Student: The target is a bacterial Cof-subfamily hydrolase of the haloacid dehalogenase superfamily: MSGKRAIRLLLADVDGTLVTSEKVLTEAAKRAVRDLDDAGITFAITSGRPPRGMAMLVTPLALRTPIAAFNGGILVKPDLSVIEAHFLPPKVAEHTLQFLIDRGADVWVYTEDEWLIRNSRAPHVERETNTVKFGPKVVSSFTADHLSHAAKIVGVSDNSKLITDSERALADDLGRNASVAHSQPYYLDITPSEANKGSVVKTLSRLLGIPAAEIATIGDMPNDIPMFNESGYSIAMGQASDDVKIKADAVTDSNENDGFAKAVSRYVLAQTGMQVRDRASEDKI

The starting design is an 88-residue minibinder: SRYRAFRRVAHRVSDEAVAADSEAGRDFLRIAARQLTLLRELPFELDQRDDGDPAERERILDDALDRVEEVFYRAVRTFSDSVAAAQQ

Predicted structure:
Amino acid sequence: MSGKRAIRLLLADVDGTLVTSEKVLTEAAKRAVRDLDDAGITFAITSGRPPRGMAMLVTPLALRTPIAAFNGGILVKPDLSVIEAHFLPPKVAEHTLQFLIDRGADVWVYTEDEWLIRNSRAPHVERETNTVKFGPKVVSSFTADHLSHAAKIVGVSDNSKLITDSERALADDLGRNASVAHSQPYYLDITPSEANKGSVVKTLSRLLGIPAAEIATIGDMPNDIPMFNESGYSIAMGQASDDVKIKADAVTDSNENDGFAKAVSRYVLAQTGMQVRDRASEDKI
Amino acid sequence: SRYRAFRRVAHRVSDEAVAADSEAGRDFLRIAARQLTLLRELPFELDQRDDGDPAERERILDDALDRVEEVFYRAVRTFSDSVAAAQQ
């Protein structure tokens, strides 16, 4: 308690945090990660993206830690080989698929390394390609092997009532066996319960031997709040909603104004420098 | 600490304000976020000064806490009143 715990790991969300709205990793962000390494602070990333959608960050940031894809559903090494994976139970995946098909939704199945669809001309396929940074694989049907490796199933429909009604009904059907939530008015996401960013903090703490109290987290969306709650120090991006900012220990500038790099300098490295020269401060406020 | 007490109340009421999904709730969230930000920023601003007086620094922080406490709890009361009115 006395003597503030040093931050030994920074866990950052990617979209809306590490990159701009145009998905640019700025020179300031790359420099900030290098400065963390120079200070002996471990850096790790988490995202809702699939593993393949995070590959482009590995070299520019010299990532050497586990990468938490699908909000922690799958952890990979920098070469994308799987460390840990949490899939939907096969019966849950089969039920979900049939439920969505019966209601007339398009269905996407994400495995650890593929995005499987049945119709390349379906709505939102092109938009999702731009988001995840790789193209889908078109299949005539989802096999048992696909469904036993479902990291995420997405129901897709422009009928927002269908999405909302399906969310309620499917959540009731599945209970604690899966998380059911819409991520957009047209996307219903069905994921393993372990796929949440609070679980990422716990997993990295275990794998890297760093107590959660010595982990800092930075993010911008409500789904980042669980990692704020699990970490010892939390930082919200400046463009985050007020409810996200309230939940964090600090607020930095927006992702358009190098808020990540500024947060590293102000809230992570400045604490380290103070701890080298003066470790007497417990709270700044 | 007083700051941590503000955070605990802000966390609880913020959950209620999000659930309310109302203009009054959004007003509370905006005010609370702003007040917490002011308290977070002030120590950094004071550290940039070259005055070096610990007693003056403490007085400034206490005065800021007093002002934030007044604004913050007024926002809580306003939101609480809006919830009561909506339940009539």

How does it sit?

Tutor: These structures and outcomes are computed, not measured, and real binding may differ. Two binder helices form the interface. Their His11, Ser14, Ala32, Ala33 and Leu36 surround target Ile246, while binder Arg40 hydrogen-bonds to nearby target backbone. Binder Arg7, Asp15 and Glu41 form salt bridges with target Asp249, Lys247 and Arg266, respectively. Binder Tyr3 and Arg4 reach the target's C-terminal tail.

Student: In the opening round, would replacing binder His11 with Arg mature affinity?

Tutor: No, predicted affinity erodes. Histidine hydrogen-bonds to target Ile246's backbone and rests against that residue. The longer arginine gives up both contacts, bonding instead to target Asn229 and Lys247's backbone, apparently a poor exchange.

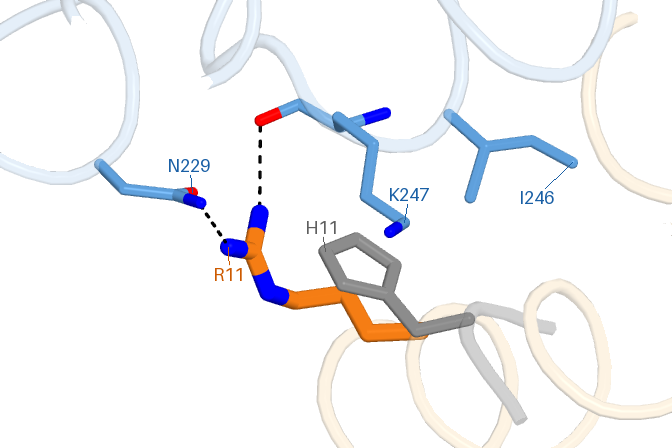
His11 to Arg, with the old side chain gray, the new one orange, and target Asn229, Ile246 and Lys247 blue. The close-ups each come from a single predicted structure, whose polar contacts are dashed; a bond that most other predictions lack is treated as absent in the text.

Student: Would Arg7 to Lys with Ser14 to Ala be a gain or a loss?

Tutor: A predicted gain, making this the incumbent, the design that subsequent replacements build on. Lys7 drops arginine's backbone hydrogen bonds but bridges to target Glu282 as well as Asp249, and binder Ser1 and Tyr3 also gain contact with Glu282. Ala14 still touches target Ile246, whose hydrocarbon may prefer a methyl to a hydroxyl. Neither replacement can be credited alone.

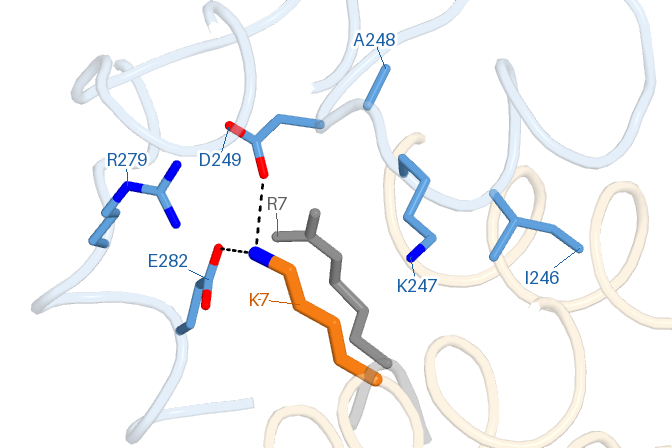
Arg7 to Lys, with target Lys247, Ala248, Asp249 and Glu282.

Student: Does Ser1 to Asp with His11 to Arg reduce binding?

Tutor: Yes, predicted binding falls sharply. Asp1 loses serine's contacts with target Glu282 and Asp283, perhaps through charge repulsion. Arg11 bridges to target Asp249 but again forfeits the Ile246 backbone bond. The binder shifts, and its Tyr3 and Arg4 lose tail contacts too.

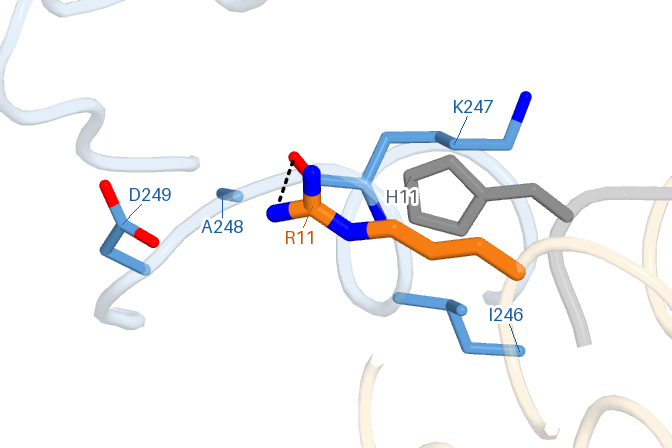
His11 to Arg, with target Ile246, Lys247 and Asp249.

Student: If the binder carried Arg40 to Gln, would binding get stronger?

Tutor: No, it is expected to weaken. Arginine hydrogen-bonds to the backbone of target Lys245, Ile246 and Ala248; glutamine turns to target Tyr267 and Val251's backbone. The binder moves, and its Ser1, Tyr3 and Lys7 lose tail contacts, which may contribute.

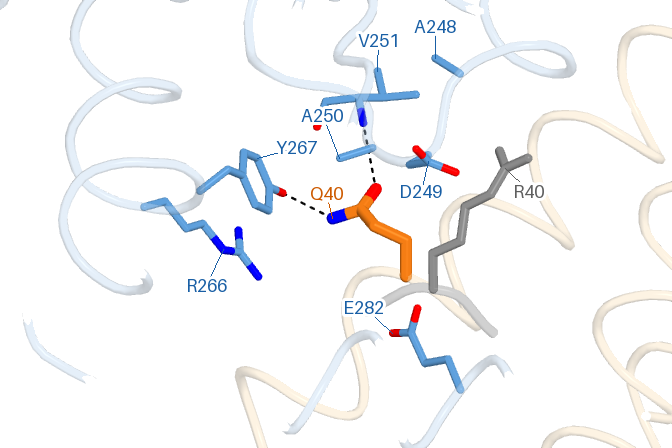
Arg40 to Gln, with target Ala248, Ala250, Val251 and Tyr267.

Student: With Arg4 to Lys and Ala33 to Ile, does it hold on as well as before?

Tutor: No, its predicted hold is far weaker. Lys4 keeps the charge but not arginine's salt bridges to target Glu282 and Asp283. Ile33 adds target Lys245 to alanine's contacts with Asp242 and Ile246, while binder Leu29 slips from target Asp243 to Asp242. Lost bridges, added bulk or both could be responsible.

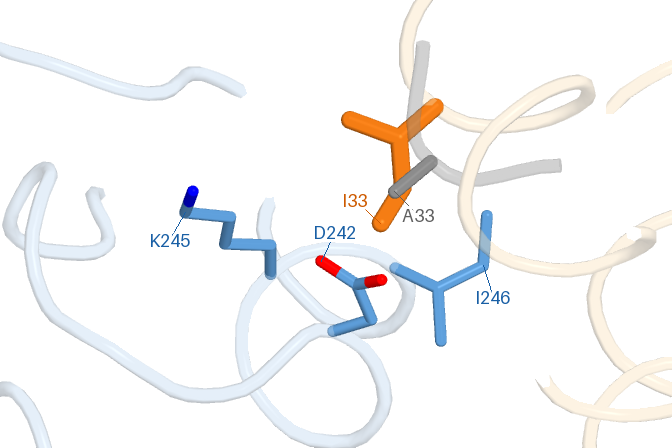
Ala33 to Ile, with target Asp242, Lys245 and Ile246.

Student: Would Tyr3 to Phe with Leu36 to Met count as affinity-maturing?

Tutor: No, modelled affinity declines. Tyrosine lies against target Glu282 and Ile285, whereas phenylalanine, lacking the hydroxyl, finds no lasting partner. Flexible methionine only grazes target Ile246, where branched leucine nestles, and the binder repositions. Either change could matter.

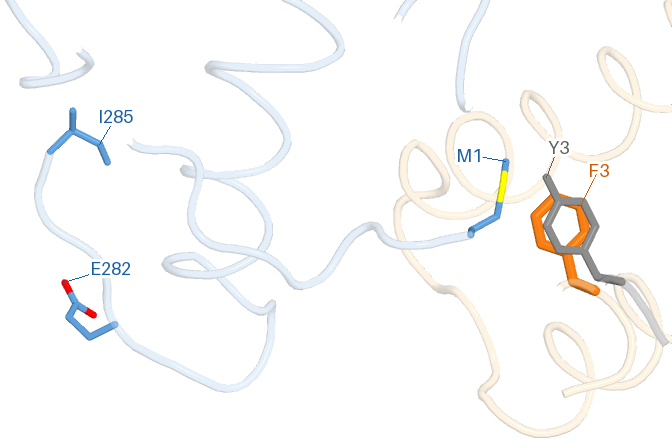
Tyr3 to Phe, with target Met1, Glu282 and Ile285.

Student: Is Val18 to Ile with Glu41 to Met a gain or a loss?

Tutor: A large predicted loss. In the incumbent, Val18 touches target Asp243, and Glu41 pairs with target Arg266 and hydrogen-bonds to Tyr267. Methionine cannot supply that charge pairing, a plausible cause, but the variant's placement is too uncertain to describe its contacts.

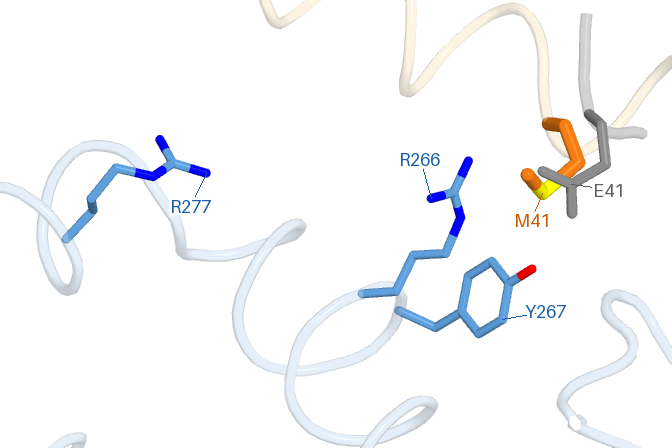
Glu41 to Met, with target Arg266, Tyr267 and Arg277.

Student: Does His11 to Gly reduce binding?

Tutor: Yes, computed binding drops. Glycine's backbone hydrogen-bonds to target Lys247, but no ring remains to lean on that residue or bond to Ile246's backbone. Arginine also loses that bond, suggesting it matters.

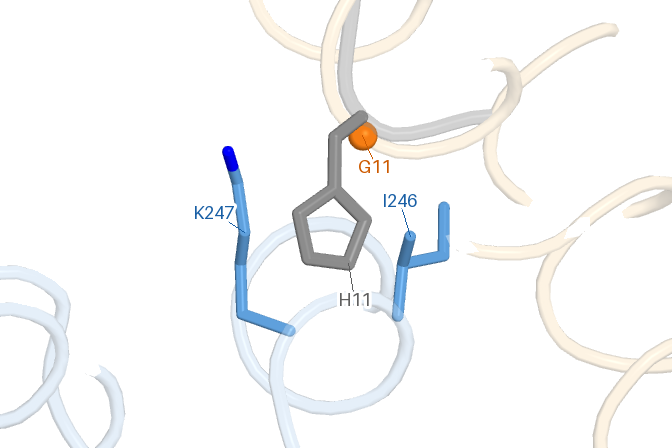
His11 to Gly, with target Ile246 and Lys247.

Student: If the binder carried Pro43 to Lys, would binding strengthen?

Tutor: Yes, it is predicted to strengthen, and this becomes the incumbent. Proline touches target Arg277, while lysine has no stable target partner. The binder resettles, its Ser1 and Tyr3 shedding tail contacts as its Glu45 gains a salt bridge to target Arg266. The benefit may be indirect, with removal of the rigid proline letting the helix adjust.

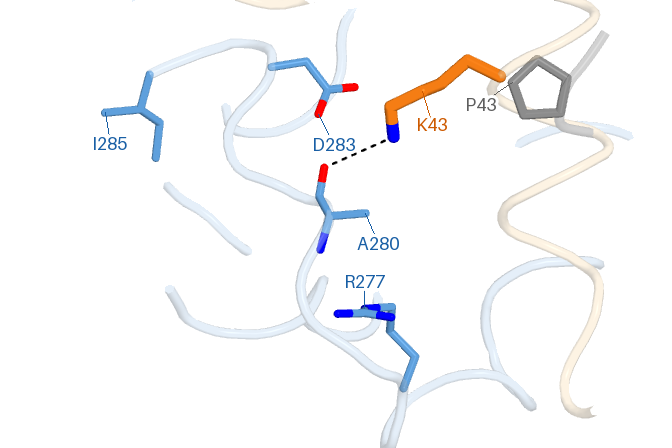
Pro43 to Lys, with target Arg277, Asp283 and Ile285.

Student: Does a variant with Arg40 to Gln and Ser80 to Tyr still hold on as well?

Tutor: Yes, about as well in the prediction, so the incumbent stays. Of arginine's backbone partners, glutamine keeps only target Ala248, but it still touches Asp249, and binder His11 gains packing against target Ile246. Position 80, on the binder's third helix, has no persistent target contact either way.

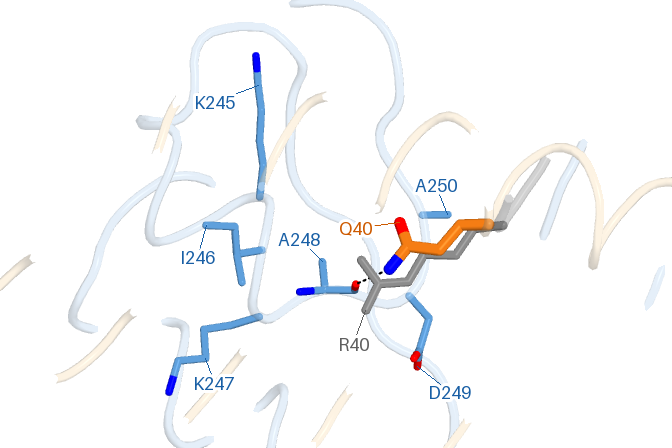
Arg40 to Gln, with target Lys245, Ile246, Ala248 and Asp249.

Student: Would Arg40 to Gln alone mature this incumbent's affinity?

Tutor: No, predicted affinity stays about flat, and arginine remains. Glutamine again meets target Ala248 and Asp249, and binder His11 settles against target Ile246, though the binder shifts and its Glu41 loses its bonds to target Arg266 and Tyr267. The contacts don't fully explain the tie. This replacement hurts before Pro43 to Lys, so its cost seems to depend on context.

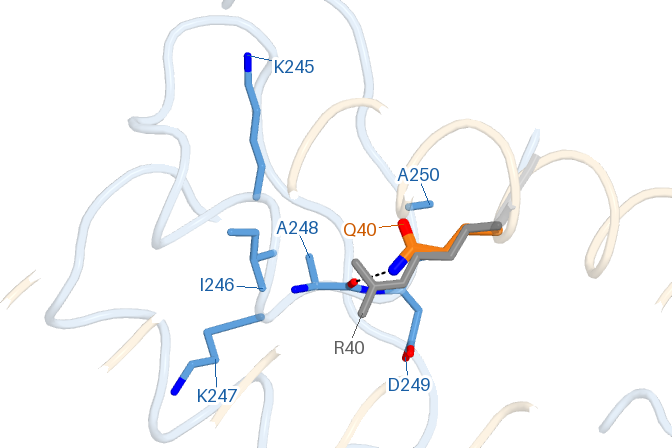
Arg40 to Gln, with target residues Lys245 through Ala250.

Student: Would Phe44 to Arg be a gain or a loss?

Tutor: A predicted loss. Phenylalanine lies across target Arg266, Tyr267 and Gln271. Arginine still touches Arg266 and Tyr267 but brings like charges together. The binder shifts and its Glu45 bridge disappears, plausibly because of that repulsion.

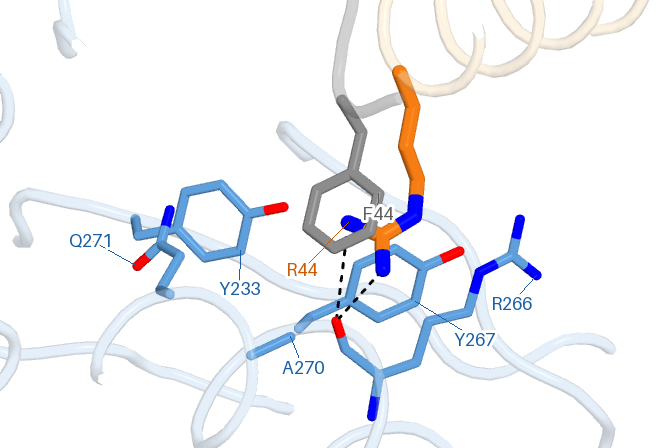
Phe44 to Arg, with target Arg266, Tyr267 and Gln271.

Student: Does Val18 to Ala with Glu41 to Asp reduce binding?

Tutor: Yes, modelled binding drops steeply. Both side chains shorten: Ala18 hardly reaches target Asp243, and Asp41 loses the bridge to target Arg266 and merely brushes Tyr267. Charge without reach may be insufficient, though the two effects aren't separated.

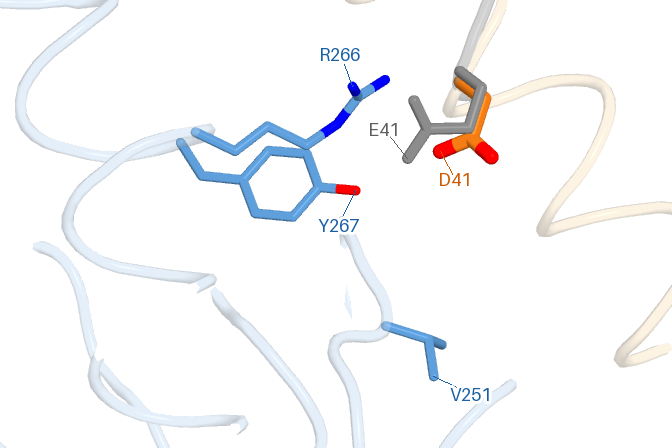
Glu41 to Asp, with target Val251, Arg266 and Tyr267.

Student: With Arg4 to Asn and Ala10 to Tyr, would binding get stronger?

Tutor: No, it is expected to weaken greatly. Arg4 has no steady target partner in this incumbent, nor does asparagine find one. Ala10 only skims target Ile246, and tyrosine makes no lasting contact. The binder moves, but these contacts don't explain so large a loss.

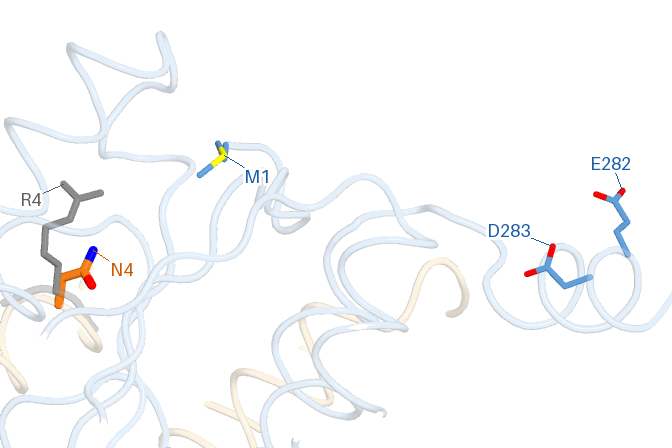
Arg4 to Asn, with target Met1, Glu282 and Asp283.

Student: Which design is best overall?

Tutor: The one carrying Arg7 to Lys, Ser14 to Ala and Pro43 to Lys, with a confidently modelled interface and far better predicted binding than the start: SRYRAFKRVAHRVADEAVAADSEAGRDFLRIAARQLTLLRELKFELDQRDDGDPAERERILDDALDRVEEVFYRAVRTFSDSVAAAQQ

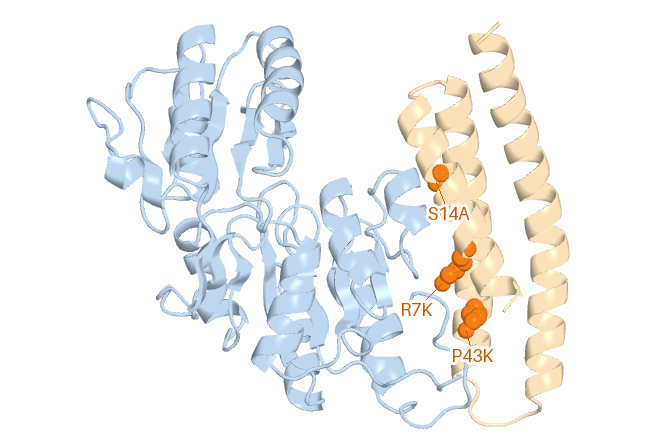
The final complex, target pale blue and binder pale orange, with side chains that differ from the start as orange spheres.

Student: What does this target want from a binder?

Tutor: The predictions favor nonpolar side chains around target Ile246: binder Ala14, Leu29, Ala32, Ala33 and Leu36, with Val18 nearby and His11 bonding to the target backbone. They favor complementary charges too, with binder Lys7 facing target Asp249, Asp15 facing Lys247, and Glu41 and Glu45 facing Arg266, beside the binder's aromatic Phe44. Binder position 43 does better with lysine than proline, and position 40 then accepts arginine or glutamine as a hydrogen-bond donor.

They disfavor arginine or glycine at binder position 11 and arginine at 44. Less certainly, since the evidence comes from paired replacements, they discourage shortening or neutralizing Glu41, resizing Val18, and enlarging Ala10 or Ala33.